User: What is the target, and where does the binder sit?

Advisor: It is a type IV Mrr domain-containing restriction endonuclease from Gammaproteobacteria, possibly just one domain of the protein. The site spans helices, strands and loops, mixing exposed aromatic side chains with polar and acidic ones.

User: Here is the target: MVTYNSMWLAPPKSWDEFEDMCKSSFQLRWSNPNLNRHGRSGQKQDGVDVYGADSLGRFVGIQCKNTVSGISRATIDDELLKAEKFSPKITALYIATTAPRDVSIQNYVRTLNDARQLKGLFPVDVVFWDDVSFDLRKDPAVLRMYYPQMFEQLQPTREELLRKRDISNLSTLLNVIDFPSTIDHLQWDAKYIHSLIISEYDNILSTLSSPVFQLSDTDLENVTYDFATAWRDLIALFRIAPYNYLAPQNTFSFINPGDFCRNQEESDLYDEITHSMSNLQVKISNFCDFINNHYHEINLTETSAQARKYY

Here is the starting design, a 64-residue minibinder: DDDDDGLTDEEKIKKKINRILNPMLPILFAMSAQLKRAGLEGSIPFKIVKALIDMIYSIAFALQ

The predicted pose of the binder on its target:
Amino acid sequence: MVTYNSMWLAPPKSWDEFEDMCKSSFQLRWSNPNLNRHGRSGQKQDGVDVYGADSLGRFVGIQCKNTVSGISRATIDDELLKAEKFSPKITALYIATTAPRDVSIQNYVRTLNDARQLKGLFPVDVVFWDDVSFDLRKDPAVLRMYYPQMFEQLQPTREELLRKRDISNLSTLLNVIDFPSTIDHLQWDAKYIHSLIISEYDNILSTLSSPVFQLSDTDLENVTYDFATAWRDLIALFRIAPYNYLAPQNTFSFINPGDFCRNQEESDLYDEITHSMSNLQVKISNFCDFINNHYHEINLTETSAQARKYY
Amino acid sequence: DDDDDGLTDEEKIKKKINRILNPMLPILFAMSAQLKRAGLEGSIPFKIVKALIDMIYSIAFALQ
């Protein structure tokens, strides 16, 4: 997020826009929405562009001078003379300028006010561009009205949105796979297959077959379906093989524990299952490597811990 | 466990045997995995670990 307090705001080129900015600035400064522009653009003005009540309810006038290069003592004197003719009488005049802060002008205004106070005349103050822009930054909605380009840089790209959607969609799959436990169980030979391998595939299939599951990143999709296909192939072999369930160990034994394959058909099937388990290990490893290298937002240890609760 | 009332004496003994043997399996599989990572698959220590795993499952099957 870009901080508005650290950015320099360019003064407006338009005199009319500066008057609107000054109105907005003083409304924020005094928390008073009831300031008024005096007349329409181009009408004769009596030294007051904006008028209304300050924070104490006193009737004040504001003159706006778009003088980026500086404001002169003569300009202050001229505007003050004009403002003294304004009706109804103001209790103070503010001269807002696009000029940078100037110690010489600040000193002049202080001296001028001392002399005016002795004569019972209303005070004048010069409000420099830094002060106007500081007030505009108090409300982002007001700032957006004059500087909409600052806010365009904060919108996410299409690529960023698609990535976030892919991570969100993928999380439903990752929450049903305990990768460390799965890898540990796949390192056994085909003699003993833990029921976790079967249960995880059922949940993977349910997730991948859902119409709401979609991955936009083609490389992510490829590594995901590579291990899902390898897992499907393993389960297909498992379903035709002579596995016996051992309930206390939650494990399937190929034929009985301690027995050897009884014929060539069983031996060939056992070898196919062994190869399929090795292939699944490779595909899972490829997926985990891809995530760890390209999707740093995802912590596979944390997702596996969530999946472990499910089983 | 005192909460397994309704089991025969034989079923209680089988449950106790499995309770003793089941914790050994994760240890033996971890040892097997360590030996594989060390390139010792097919070594005498690996064959012994595998034989111990087979023995535990054989006992479990006979009790079933």
């Amino acid at each position: 997020m870009v901080t508005y307090n650290s950015m320099w705001l360019a003064p407006p080129k338009s005199w009319d826009e500066f008057e609107d900015m000054c109105k907005s600035s003083f409304q924020l400064r005094w928390s008073n929405p009831n300031l008024n522009r005096h007349g329409r653009s181009g009408q004769k003005q009596d030294g007051v562009d904006v008028y209304g009540a300050d924070s104490l309810g006193r009737f004040v006038g504001i003159q706006c001078k778009n003088t980026v290069s500086g404001i002169s003592r003569a300009t202050i004197d001229d505007e003050l003379l004009k403002a003294e003719k304004f009706s109804p009488k103001i209790t103070a005049l503010y001269i807002a300028t696009t000029a940078p802060r100037d110690v010489s002008i600040q000193n002049y205004v202080r001296t001028l006010n001392d002399a005016r106070q002795l004569k019972g005349l209303f005070p004048v103050d010069v409000v420099f561009w830094d002060d106007v822009s500081f007030d505009l930054r108090k409300d982002p909605a007001v700032l957006r009205m004059y500087y909409p380009q600052m806010f365009e840089q904060l919108q996410p790209t299409r690529e960023e949105l698609l990535r976030k959607r892919d991570i969100s969609n993928l999380s439903t799959l990752l929450n049903v796979i305990d990768f460390p436990s799965t890898i540990d169980h796949l390192q056994w030979d085909a003699k003993y297959i833990h029921s976790l391998i079967i249960s995880e595939y059922d949940n993977i299939l349910s997730t991948l077959s859902s119409p709401v599951f979609q991955l936009s990143d083609t490389d992510l999709e490829n590594v995901t379906y590579d291990f899902a296909t390898a897992w499907r192939d393993l389960i297909a072999l498992f379903r035709i093989a002579p596995y016996n369930y051992l309930a206390p160990q939650n494990t399937f034994s190929f034929i009985n524990p301690g027995d050897f394959c009884r014929n060539q058909e069983e031996s060939d099937l056992y070898d196919e299952i062994t190869h399929s388990m090795s292939n699944l290990q490779v595909k899972i490893s490829n997926f985990c490597d891809f995530i760890n290298n390209h999707y740093h937002e995802i912590n596979l240890t944390e997702t596996s811990a969530q999946a472990r609760k499910y089983y | 466990d005192d909460d397994d009332d309704g089991l025969t004496d034989e079923e209680k003994i089988k449950k106790k045997i499995n309770r003793i043997l089941n914790p050994m399996l994760p240890i033996l599989f971890a040892m097997s995995a360590q030996l594989k990572r060390a390139g010792l698959e097919g070594s005498i220590p690996f064959k012994i670990v595998k034989a111990l795993i087979d023995m535990i499952y054989s006992i479990a099957f006979a009790l079933q």

How do they meet?

Advisor: The structures and all effects on binding described here are computed predictions, not laboratory measurements. On the binder's first helix, N18 and N22 hydrogen-bond to target Q249, and F29 rests on target W188. On its second, K50 forms a salt bridge with target D189, D54 hydrogen-bonds to target Y192, and Y57 and F61 lie against target L246 and P257.

User: What does the first step, F29M/A33L on the binder's first helix, do?

Advisor: It gives a predicted gain and becomes the current lead. M29 keeps the contact with target W188. Where alanine only grazed target Q187, the longer L33 reaches both Q187 and D184, and binder R37 now bonds to them too. Fuller coverage may help, though neither replacement is tested alone.

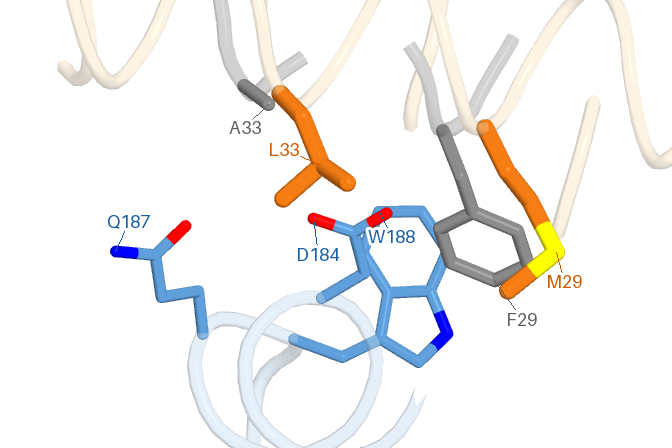
Binder F29M/A33L beside target D184, Q187 and W188, with old side chains gray, new ones orange and target residues blue. Dashes in these pictures mark polar contacts in a single prediction; the discussion ignores those that don't recur across predictions.

User: What about L25A/D54M?

Advisor: That brings a large predicted loss, with no reliable binding pose. Binder L25 lay against target Q249, and D54 hydrogen-bonded to target Y192. Alanine shortens the first side chain and methionine is poorly suited to the second's bond, so either could be responsible.

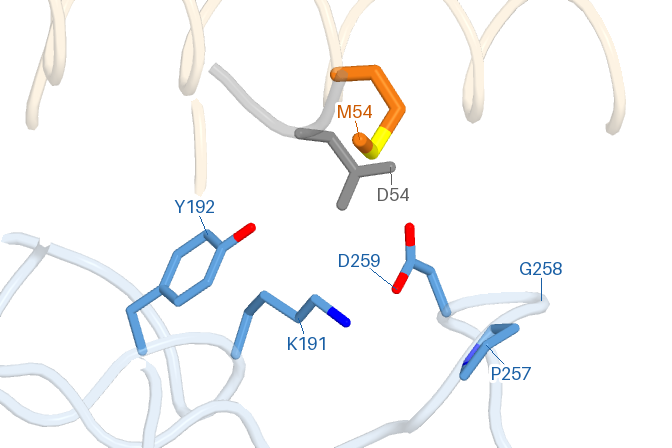
Binder D54M near target K191, Y192, P257, G258 and D259.

User: And L33N/K50E?

Advisor: It comes out far behind in the prediction, and its placement is uncertain. Binder L33 covered target D184 and Q187, while K50 paired with target D189. Glutamate would turn that attraction into repulsion, a plausible cause, although position 33 changes too.

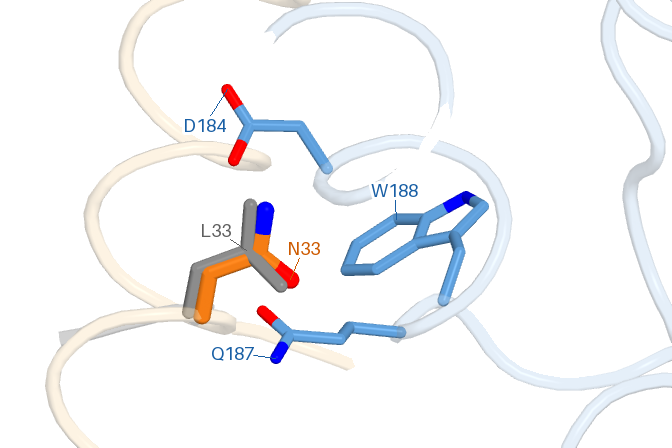
Binder L33N, overlaid on the earlier design's pose, with target D184, Q187 and W188.

User: How does M29R/F61K fare?

Advisor: It is level by the score, so the current lead stays. Binder R29 leaves target W188 for a salt bridge with D184 and a hydrogen bond to H185, while binder R37 loses its own bridge to D184. K61 keeps phenylalanine's contacts and adds a hydrogen bond to target N256. The additions may simply offset the losses.

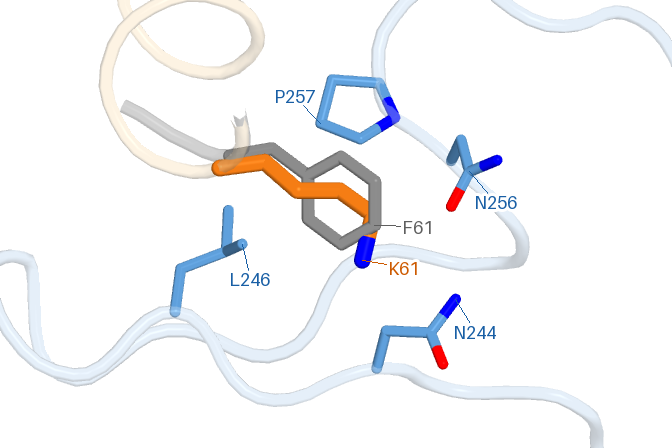
Binder F61K among target N244, L246, N256 and P257.

User: What happens with Y57M/F61W on the second helix?

Advisor: The pair outperforms in silico and is carried forward. Binder M57 touches the same target residues as tyrosine did: Y192, L246, Q249, T251 and P257. The broader ring of W61 keeps L246, N256 and P257 and extends to N244. A flexible chain beside a large ring may fit this largely nonpolar patch more closely.

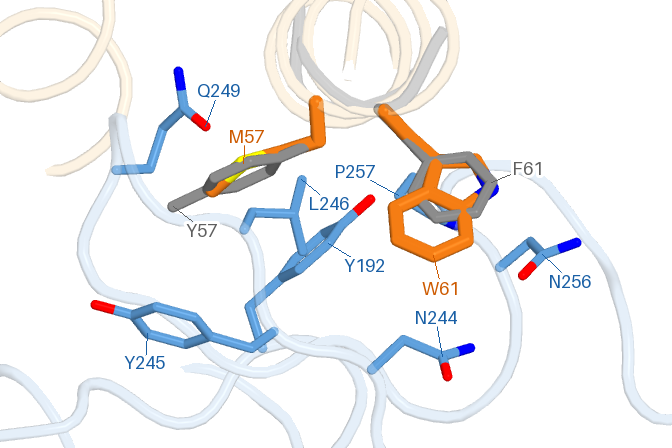
Binder Y57M/F61W with target Y192, N244, Y245, L246, Q249, N256 and P257.

User: Suppose both become tyrosine, M57Y/W61Y?

Advisor: That is inferior by the score. Binder Y57 has the same partners as methionine, while Y61 gains a hydrogen bond to target N256 but no longer reaches N244. Binder I53 also loses touch with target Y192. Coverage seems to matter more here than the added bond, so M57 and W61 stay.

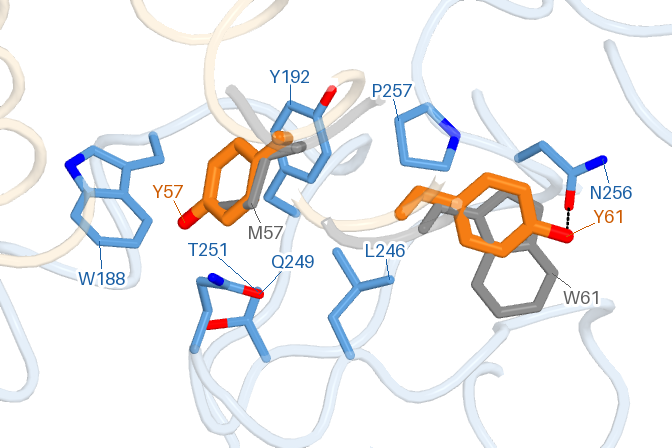
Binder M57Y/W61Y with target W188, Y192, L246, Q249, T251, N256 and P257.

User: What does I53V/S58N do on that helix?

Advisor: The prediction is essentially unchanged, and neither is kept. Binder V53 retains target Y192 and adds W188. N58 rests on target P257, which serine only brushed. These extra contacts bring no evident benefit.

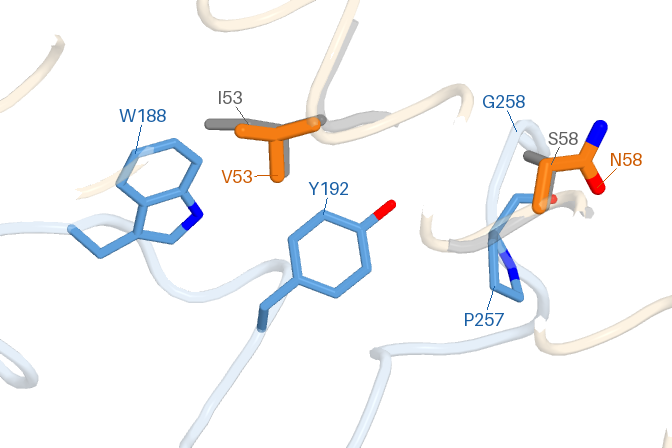
Binder I53V/S58N near target W188, Y192, P257 and G258.

User: And L33M/S58V?

Advisor: This step underperforms in silico. Binder M33 keeps target D184 and Q187 but loses W188, which leucine touches in the current lead. V58 settles against target P257. The lost contact could matter, or valine's branched side chain may suit the helix poorly.

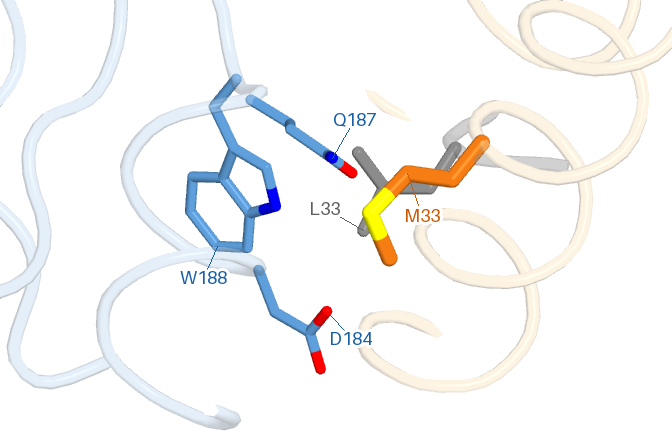
Binder L33M beside target D184, Q187 and W188.

User: What about S58E alone?

Advisor: It ties in the prediction and is not adopted. Binder E58 lies more fully against target P257 and G258 than serine did, while binder I53 slips off target Y192. Position 58 appears to tolerate the longer side chain without profiting from it.

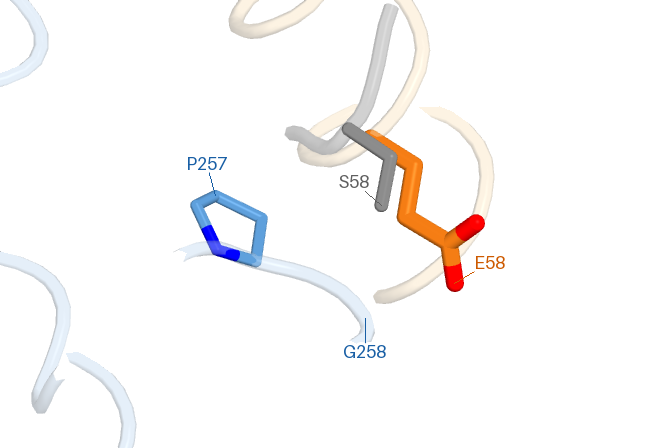
Binder S58E next to target P257 and G258.

User: Back on the first helix, what does M29H do?

Advisor: It is superior by the score and becomes the current lead. Binder H29 lies on target W188, as methionine did, and its small polar ring may suit a tryptophan with polar neighbors. Binder N18 and N22 gain hydrogen bonds to target Q249 and the P248 backbone, while binder Q64 loses its bonds to the target backbone. The gain belongs to this replacement, but may partly reflect a shifted fit.

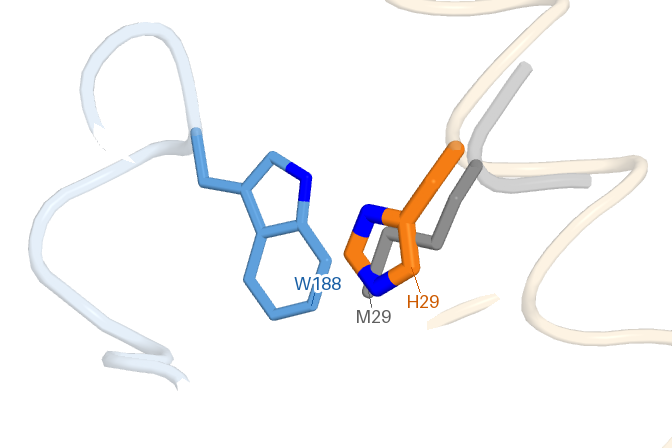
Binder M29H against target W188.

User: How about H29I/K50H?

Advisor: The result is a large predicted loss, without a dependable pose. Isoleucine removes the binder's ring from target W188, and histidine, shorter than lysine and mostly uncharged, is unlikely to keep the salt bridge to target D189. K50E was also part of a large loss, which casts suspicion on position 50 without isolating it.

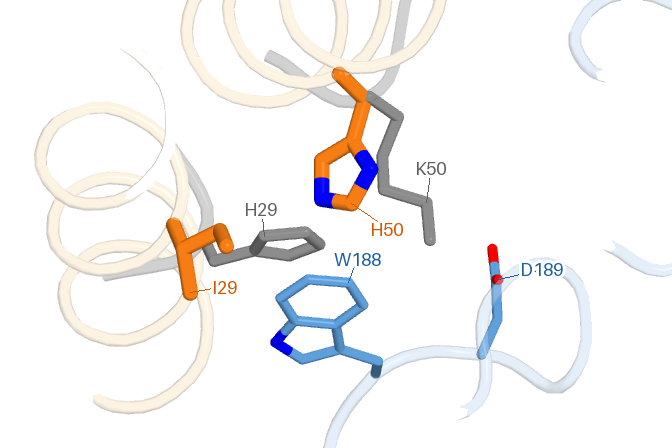
Binder H29I/K50H with target W188 and D189.

User: What comes of L33N/F46Y?

Advisor: It comes out ahead in the prediction, and both are carried forward. Binder N33 keeps target Q187 and trades leucine's packing on D184 for a hydrogen bond to its backbone. On the second helix, F46 had no steady contact, whereas the hydroxyl of Y46 can bond to target D189. The gain comes despite binder E41 now sitting near the like-charged D189. Since asparagine is accepted here, K50E looks the likelier cause of the earlier L33N/K50E loss.

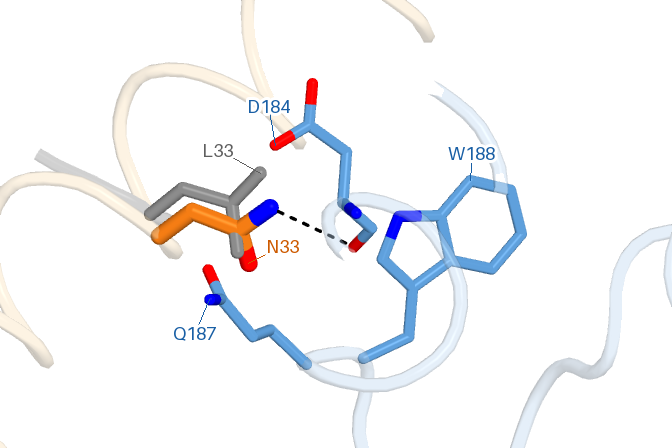
Binder L33N beside target D184, Q187 and W188.

User: What if leucine returns, in D2E/N33L?

Advisor: That is a predicted loss. Binder position 2, in a loop, has no steady target contact either way. L33 lies on target D184 and Q187 but cannot make asparagine's side-chain hydrogen bond, which suggests that N33 contributes in its own right.

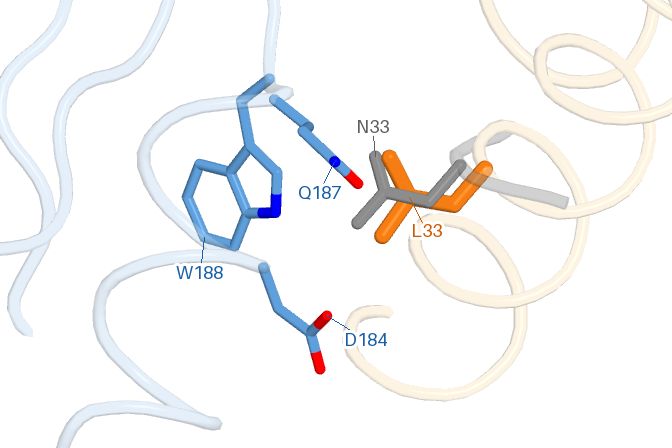
Binder N33L near target D184, Q187 and W188.

User: And D54G/Q64E?

Advisor: It is far inferior by the score, with no trustworthy pose. Glycine removes the binder's hydrogen bond to target Y192 and may loosen the second helix. E64 adds charge at the binder's tip, where glutamine lay on target L246. Both replacements of D54 accompany large losses, though neither comes alone.

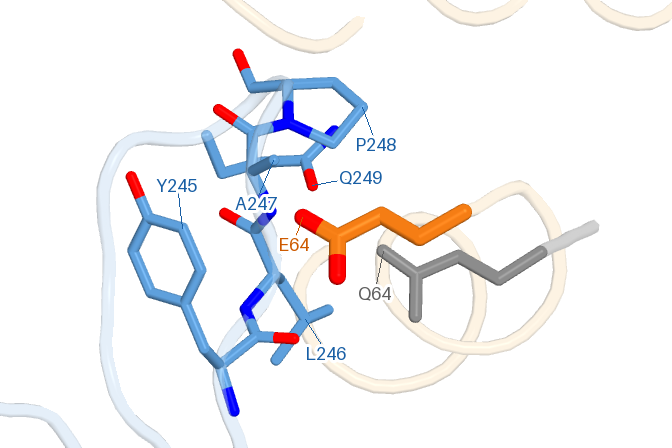
Binder Q64E, overlaid on the earlier design's pose, with target Y245, L246, A247, P248 and Q249.

User: What does D5E/K12R change?

Advisor: It performs about the same in silico, and the current lead stands. Binder positions 5, in the opening loop, and 12, on the first helix, keep their charges and have no steady target contact before or after.

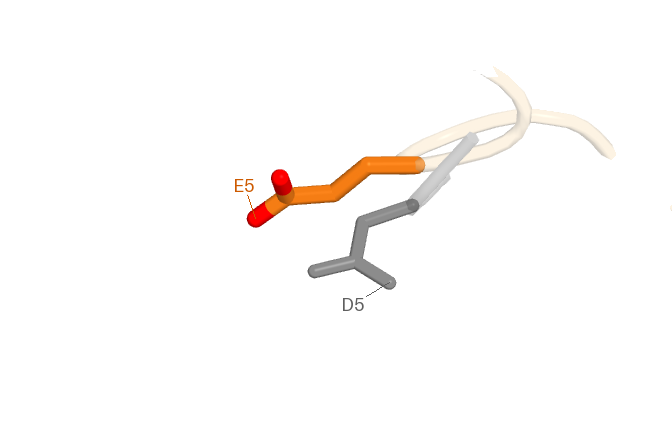
Binder D5E, with no target residue close enough to draw.

User: How does N33T/S58E do?

Advisor: It comes out behind in the prediction. Binder T33 keeps target Q187 but loses the bond to the D184 backbone. E58 lies on target P257 and G258, giving up the hydrogen bond that serine makes to the P257 backbone in the current lead. S58E alone was neutral earlier, which points toward position 33, but serine lacked that bond then, so both may contribute.

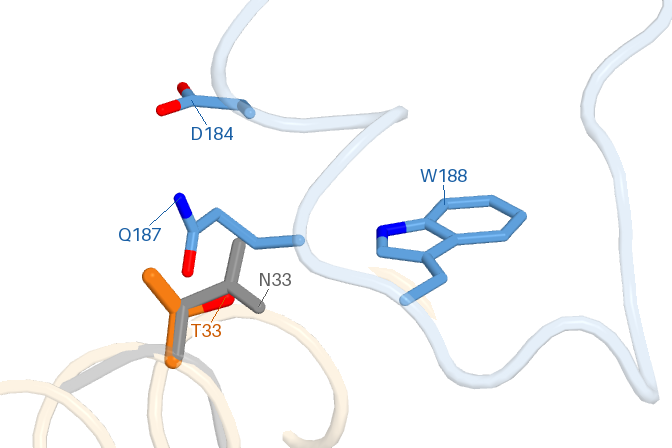
Binder N33T beside target D184, Q187 and W188.

User: Which design is best overall?

Advisor: The one from the L33N/F46Y step, which carries F29H/A33N/F46Y/Y57M/F61W relative to the start. It far outperforms the start in silico, and its interface is predicted with confidence.

Its sequence is: DDDDDGLTDEEKIKKKINRILNPMLPILHAMSNQLKRAGLEGSIPYKIVKALIDMIMSIAWALQ

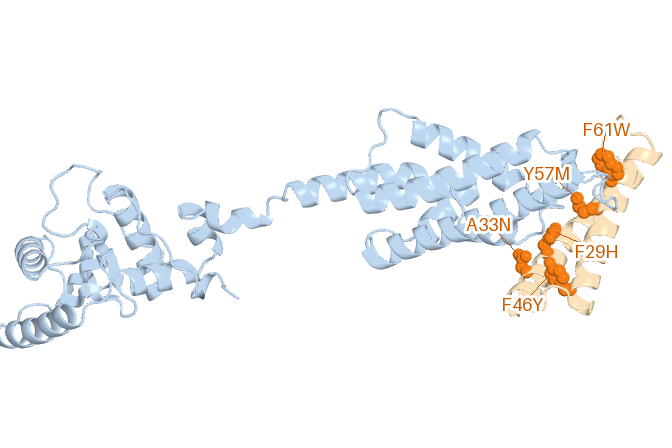
The whole final complex, with the target pale blue, the binder pale orange and side chains that differ from the start as orange spheres.

User: So what does this target want from a binder?

Advisor: On the binder's first helix, the predictions favor histidine at 29 against target W188, and asparagine at 33, over leucine or threonine, to bond with the target D184 backbone. Binder N18, N22 and L25 meet target Q249, and K36 and R37 meet target Q187, though only L25 among these is varied.

On the second helix, they favor hydrogen-bond donors facing target D189, namely Y46 and the positively charged K50, with D54 bonding to target Y192. Flexible, nonpolar M57 and broad, aromatic W61 cover the patch around target L246 and P257.

They argue against an acid or histidine at binder 50, giving up D54, or putting tyrosine at both 57 and 61, though each lesson comes from paired replacements. Extra contacts at 53 and 58, and conservative changes away from the interface, offer no predicted gain.